The target was a bacterial plasmid stabilization system protein.

Target sequence: MYQVIVLPKALKDLSNLDKSIAKRVTDKLMWLSDKIETINPLALKSNLSGFYKLKIGGYRALYDIDHIKKIIYVHKIGHRKEIYKY

Starting nanobody sequence: EVQLAESGGGLVEPGGSLRLSCAASGRFSAILWMGWGRQAPGKQRELVATISLSLNAKYVDSVKGRFTISRDNAKNTVYLQMNSLKPEDTAVYYCNANYLTLRGGLLESWGQGTQVTVSS

Co-folded model of the target and the binder:
Amino acid sequence: MYQVIVLPKALKDLSNLDKSIAKRVTDKLMWLSDKIETINPLALKSNLSGFYKLKIGGYRALYDIDHIKKIIYVHKIGHRKEIYKY
Amino acid sequence: EVQLAESGGGLVEPGGSLRLSCAASGRFSAILWMGWGRQAPGKQRELVATISLSLNAKYVDSVKGRFTISRDNAKNTVYLQMNSLKPEDTAVYYCNANYLTLRGGLLESWGQGTQVTVSS
Repeated sequence: MYQVIVLPKALKDLSNLDKSIAKRVTDKLMWLSDKIETINPLALKSNLSGFYKLKIGGYRALYDIDHIKKIIYVHKIGHRKEIYKY
Repeated sequence: EVQLAESGGGLVEPGGSLRLSCAASGRFSAILWMGWGRQAPGKQRELVATISLSLNAKYVDSVKGRFTISRDNAKNTVYLQMNSLKPEDTAVYYCNANYLTLRGGLLESWGQGTQVTVSS
């Protein structure tokens, strides 16, 4: 079982969402924390920046993983059109 | 799981003031929203004020300008300053929190309630 740490930028992103959307995002984060222990490590390939994207409808959560500490770090949450503006 | 402990209720004359506080304790990653609901006799509970982790506050129209919500993120405590109290504000006031679990889920918790009575 992996812990999920929502980092400060992503916490702000999440607190600015409508509560129903925030619930959908957090449900998917919980799903990820549960499934990551059973997912084939090769299927978790990151992009060139070393981050992964979790798809939640029209939203994306940008995250990385510390497999030694079993922690998922969530860096940003946003609509797919806006997630890359940084 | 989060436990919420309210305090500050009581009996007050119309036009008076009360300050409610509520401390959150237990196991959580972060509390995204804290707030106050109220339930008057014979009515359904209504959420009257909320405040986000970023300190953005929202109010229902009936309390706007009279109630001020604030939170101390270091103490995981929310306050409701209630001024210019009216008899229609008489209700049980419940603390509310929406929090992240250590696995990234979002859960809601309510306190046991504190009575506020405004009588002439």

Every structure and effect on binding here is a computed, presumably reasonable guess, and none was measured.

S52T, in CDR2, rendered the binder less potent at binding the target in the prediction. Serine and threonine both only grazed target S15, but binder W33 lost its packing against that residue and binder S54 lost its hydrogen bond to it. Threonine's branch next to the backbone may have nudged these neighbours out of place.

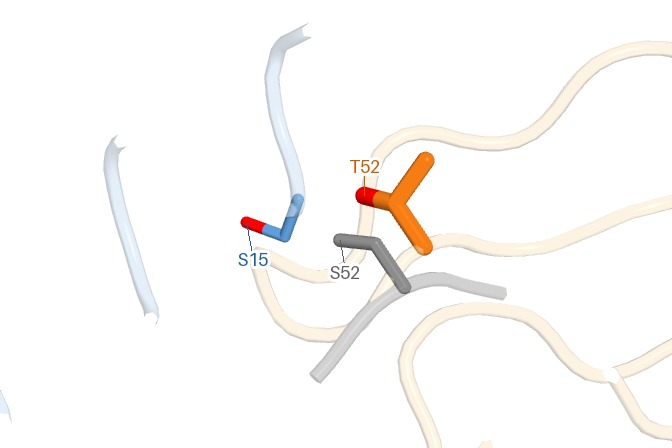
S52T beside target S15, with the old side chain in gray, the new one in orange and the target in blue. Here and below, any dashes link polar atoms that lie close in one sampled model; the text goes by what most predictions agree on, which may be fewer bonds.

S54W+L102Y+G105H greatly weakened predicted binding. In the parent sequence, binder S54 in CDR2 hydrogen-bonded to target S15. In CDR3, binder L102 shared a backbone hydrogen bond with target V4, and binder G105 skimmed target T26 and M30. The mutant could not be placed reliably on the target, so none of the three larger side chains could be singled out.

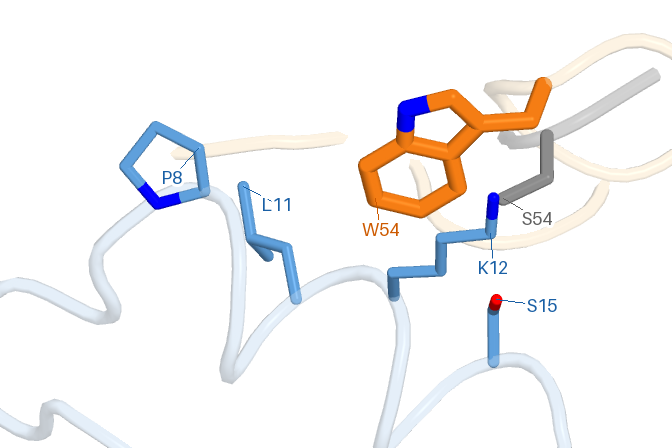
S54W with target P8, L11, K12 and S15.

With L32Q, the binder was predicted to grip the target far worse. This CDR1 leucine had rested against L14 on a target helix, and the mutant had no dependable binding position. Glutamine is similar in size but polar, which suggested that the spot needed a hydrophobic side chain.

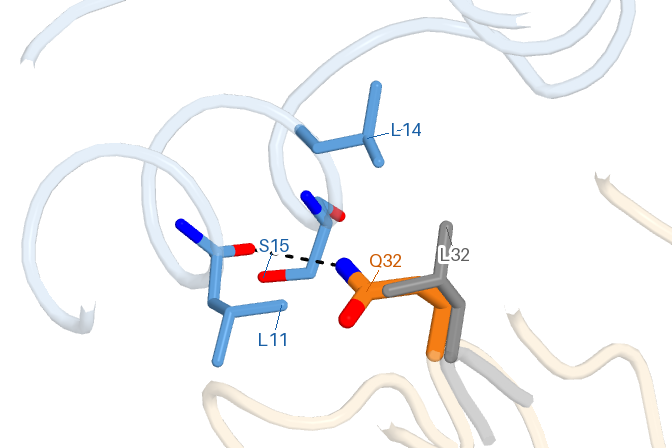
L32Q with target L11, L14 and S15.

For A30I+G104D+G105L, the computed verdict was a large loss. Binder A30 in CDR1 had leaned on target L11, while the CDR3 glycines lay loosely over target V4, T26, L29 and M30. No trustworthy complex emerged for the mutant. A charged aspartate could be costly on that mostly nonpolar patch, though crowding from either other mutation was also possible.

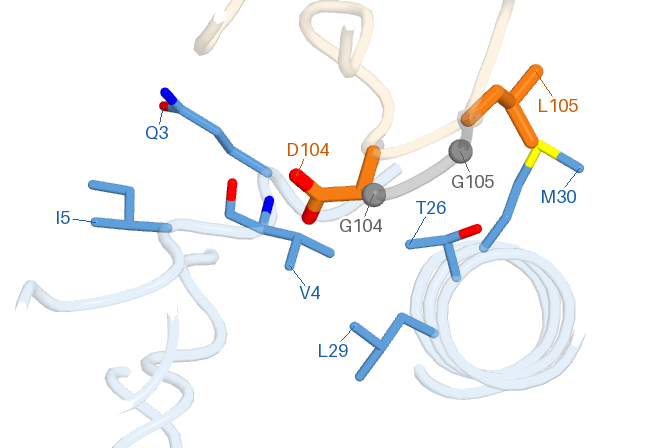
G104D+G105L laid onto the parent sequence's pose, with target Q3, V4, I5, T26, L29 and M30.

The N56S+G105P+L106I mutant's predicted affinity sank below that of the parent sequence. Binder I106 still met target A22 and T26 but lacked leucine's packing and backbone hydrogen bond with target K23. Binder S56 gave up a faint contact with target N16, and binder P105 only brushed target T26. Although binder S54 gained a hydrogen bond to target N16, binder L100 left target L14 and binder L102 lost its bond to target V4. Proline or isoleucine may have restricted the shape of CDR3.

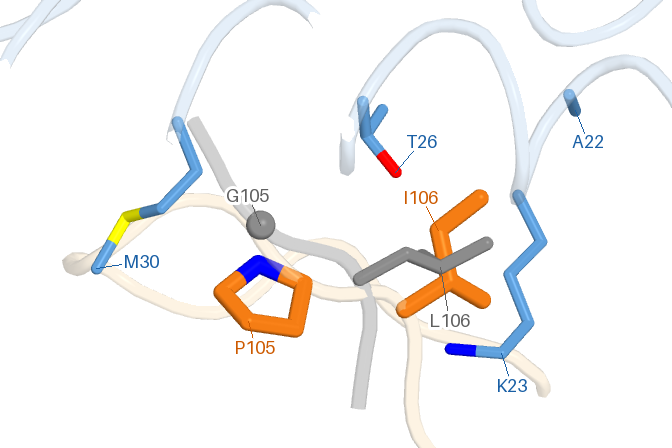
G105P+L106I with target A22, K23, T26 and M30.

G104L rendered the binder more potent in the prediction. Where glycine had hardly reached the surface, leucine nestled against target V4, L29 and M30, probably filling a hydrophobic space between strand and helix. Binder L32 and S52 also closed onto target S15, and binder W33 hydrogen-bonded to its backbone. These gains apparently outweighed the loss of binder L100's packing with target V6 and L14, and of binder L102's backbone bond to target V4. This mutant became the parent sequence.

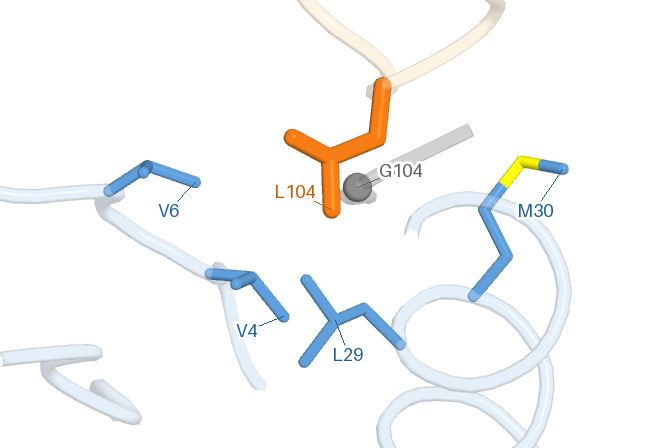
G104L with target V4, V6, L29 and M30.

N98D, at the base of CDR3, strengthened predicted binding. Asparagine had hydrogen-bonded to target K19, whereas the similarly shaped but negative aspartate lay against the lysine and formed a salt bridge. Binder E108 lost its own bridge to that lysine, suggesting that position 98 was the better place for the charge. Binder L53 also gained contact with target K12. N98D was carried forward.

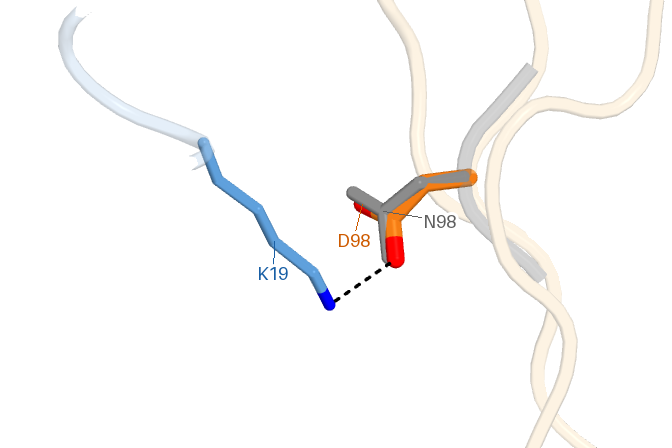
N98D with target K19.

With G105Q, the modelled binder gripped the target about the same. Like glycine, glutamine made only glancing contact with target M30, so the added side chain seemed to be accommodated without contributing much. The parent sequence stayed as it was.

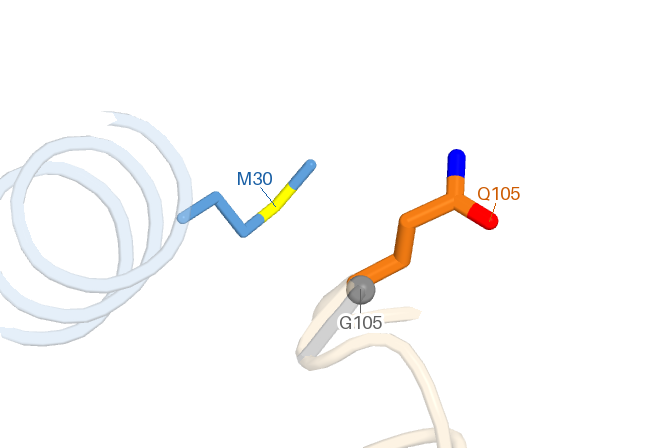
G105Q with target M30.

The predicted verdict on D98A was a loss. Alanine, short and uncharged, scarcely reached target K19 and could form no salt bridge. Binder E108 resumed its bridge to the lysine and binder L32 regained contact with target S15, but these apparently did not make up for the missing aspartate.

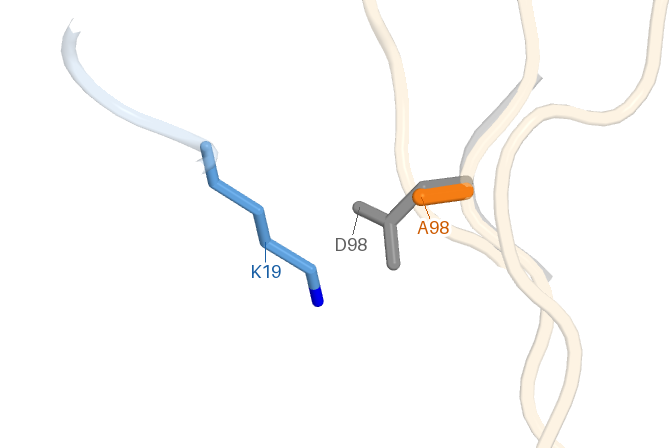
D98A with target K19.

The S52D+L53F+L104I mutant's expected affinity stayed about level with that of the parent sequence. Binder D52 still sat against target S15, and binder F53 against target L11 and K12. Binder I104 kept target V4 and L29 while trading M30 for V6 and T26. The hydrogen bonds from binder S54 to target S15 and from binder N56 to target N16 disappeared. Preserved hydrophobic packing may explain the tolerance, though gains and losses could have cancelled. The mutations were not kept.

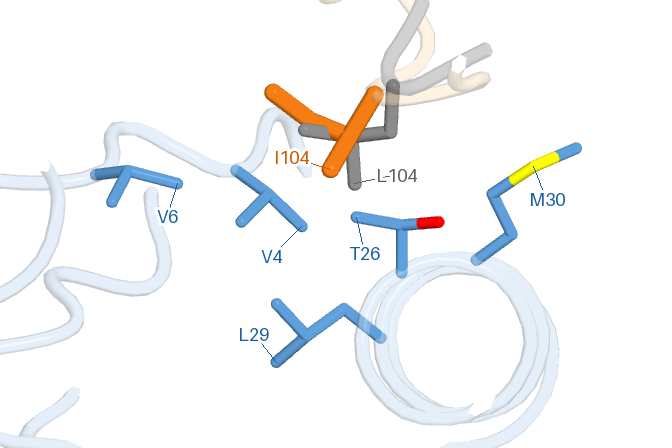
L104I with target V4, V6, T26, L29 and M30.

S52N+N56D+G105Q was predicted to render the binder more potent. Binder N52 kept serine's packing against target S15 and added hydrogen bonds to that residue's backbone and to target N16, as suits a longer side chain that can both donate and accept. The backbones of binder L32 and L53 now bonded to target S15, while binder S54 no longer did. Binder D56 lost asparagine's hydrogen bond to target N16, and binder Q105 settled against target M30. The new bonds made S52N a plausible contributor, but it was never tested alone. All three mutations entered the parent sequence.

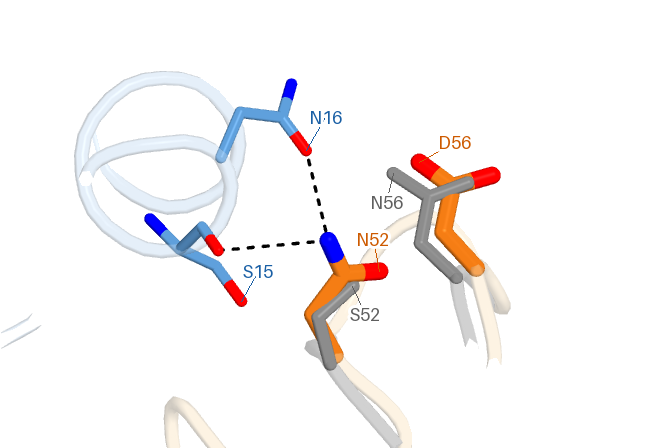
S52N+N56D with target S15 and N16.

A30H+W33T+L53V sharply weakened modelled binding. Binder W33 had spanned target S15, K19 and A22 and hydrogen-bonded to the S15 backbone, whereas threonine merely grazed S15. Binder V53 no longer reached target L11, although binder H30 still did. Hydrogen bonds from binder L32, N52 and S54 to the target's S15 and N16 region were also lost. Removing the broad tryptophan ring looked like the main damage, but its effect could not be separated from the others.

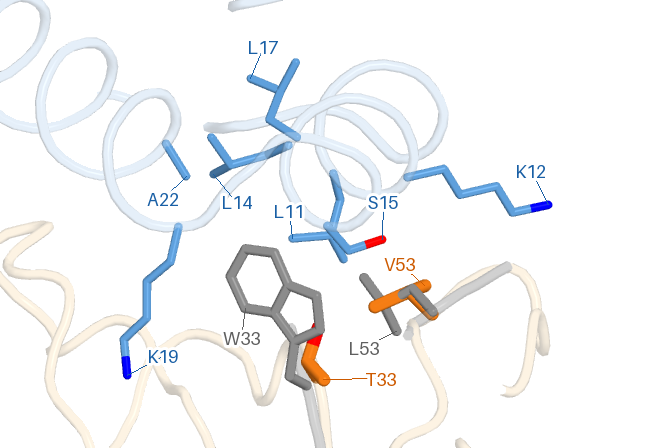
W33T+L53V with target L11, K12, L14, S15, L17, K19 and A22.

With L53Q, the binder was expected to grip the target worse. Glutamine preserved the contacts with target K12 and S15, including the backbone hydrogen bond, but lost target L11, probably because a polar amide is a poor partner for leucine. Binder L32 also lost its bond to target S15, and binder Q105 its packing with target M30.

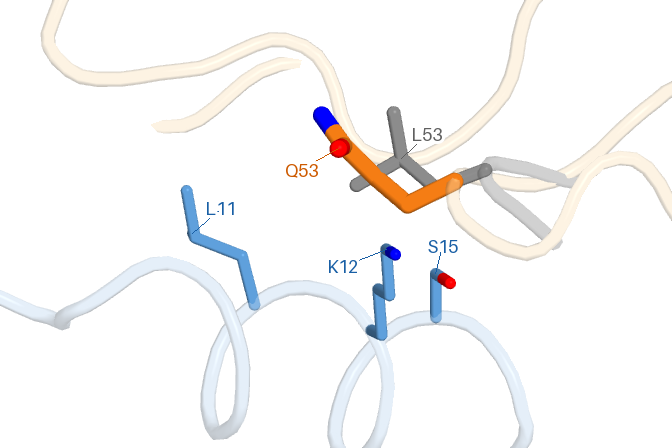
L53Q with target L11, K12 and S15.

For L106E, the computed verdict was a heavy loss. This CDR3 leucine had lain against target A22 and K23. Glutamate only skimmed target K19, A22, K23 and T26, forming no salt bridge with either lysine. Binder L32's bond to target S15 and binder Q105's packing with target M30 were again lost. Despite its positive charges, this stretch of helix seemed to favor a nonpolar cover.

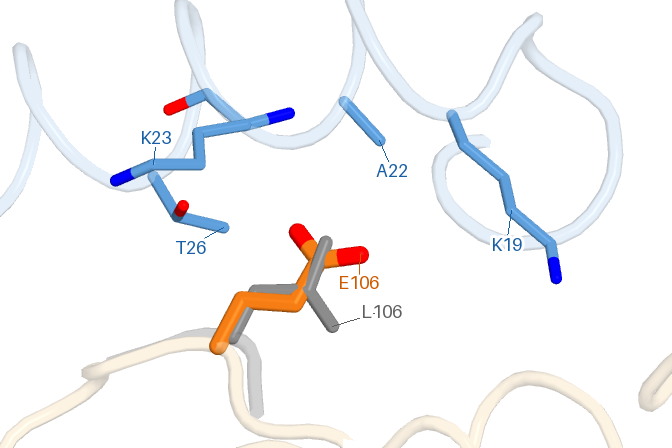
L106E with target K19, A22, K23 and T26.

The W33F+L100P+L106V mutant's predicted affinity fell far below that of the parent sequence. Binder W33 had covered target S15, K19 and A22, binder L100 target T26, and binder L106 target A22 and K23. The mutant's placement was too uncertain to read new contacts. Phenylalanine lacks tryptophan's hydrogen bond donor, proline constrains the backbone and valine has less reach than leucine, so any of them could have contributed.

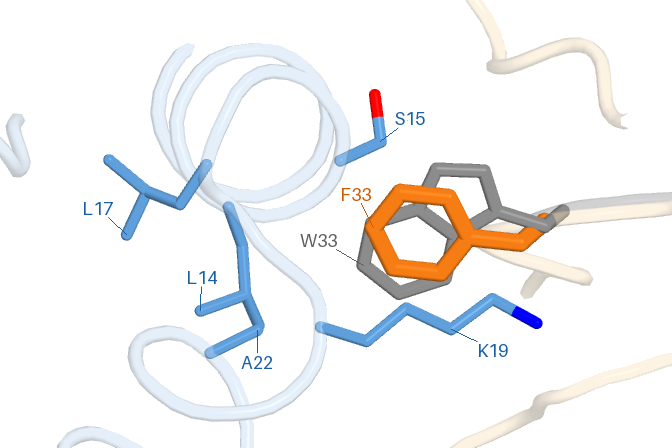
W33F with target L14, S15, L17, K19 and A22.

L53M left the binder neither more nor less potent in the prediction. Methionine gave up target K12 but retained the packing with target L11 and S15 and the backbone hydrogen bond to S15. This fitted the idea that position 53 needed a hydrophobic side chain long enough to reach target L11. The mutation was not carried forward.

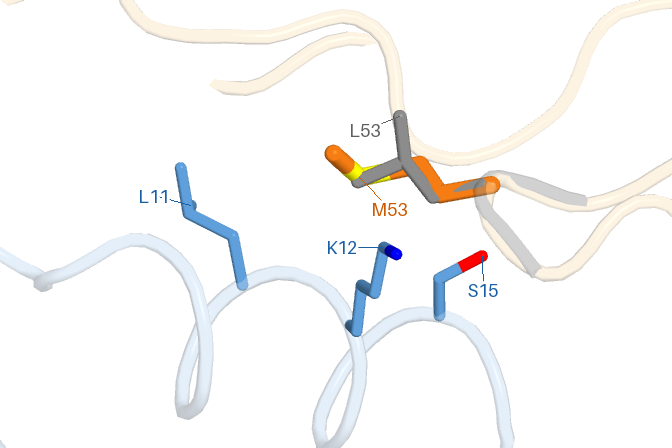
L53M with target L11, K12 and S15.

The best design carried S52N+N56D+N98D+G104L+G105Q. It was predicted to bind far better than the starting nanobody, with a confidently modelled interface.

Final sequence: EVQLAESGGGLVEPGGSLRLSCAASGRFSAILWMGWGRQAPGKQRELVATINLSLDAKYVDSVKGRFTISRDNAKNTVYLQMNSLKPEDTAVYYCNADYLTLRLQLLESWGQGTQVTVSS

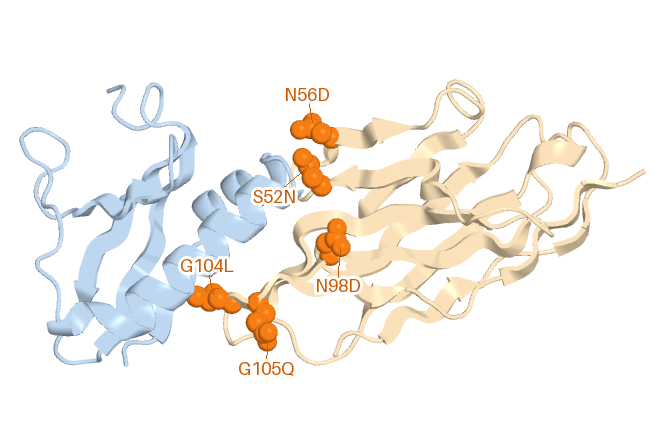
The whole final complex, with the target in pale blue, the binder in pale orange and the side chains that differ from the start as orange spheres.

Overall, the predictions favored hydrophobic cover along the target's helices and the adjoining strand. In CDR3, that meant binder L104 against target V4, L29 and M30, binder L106 against target A22 and K23, and binder L100 against target T26. In the other loops, it meant binder L32 on target L14, binder W33 across target S15, K19 and A22, and leucine or another long nonpolar residue at binder position 53, joining binder A30 on target L11. The favored polar residues had specific partners: binder D98 paired with target K19, and binder N52, tested only in combination, bonded to target S15 and N16.

The predictions disfavored glutamine at binder positions 32 and 53, glutamate at 106, threonine at 52 and loss of the negative charge at 98. Shrinking binder W33, placing a charge at 104 and introducing proline into CDR3 also looked worth avoiding, although each was seen only alongside other mutations.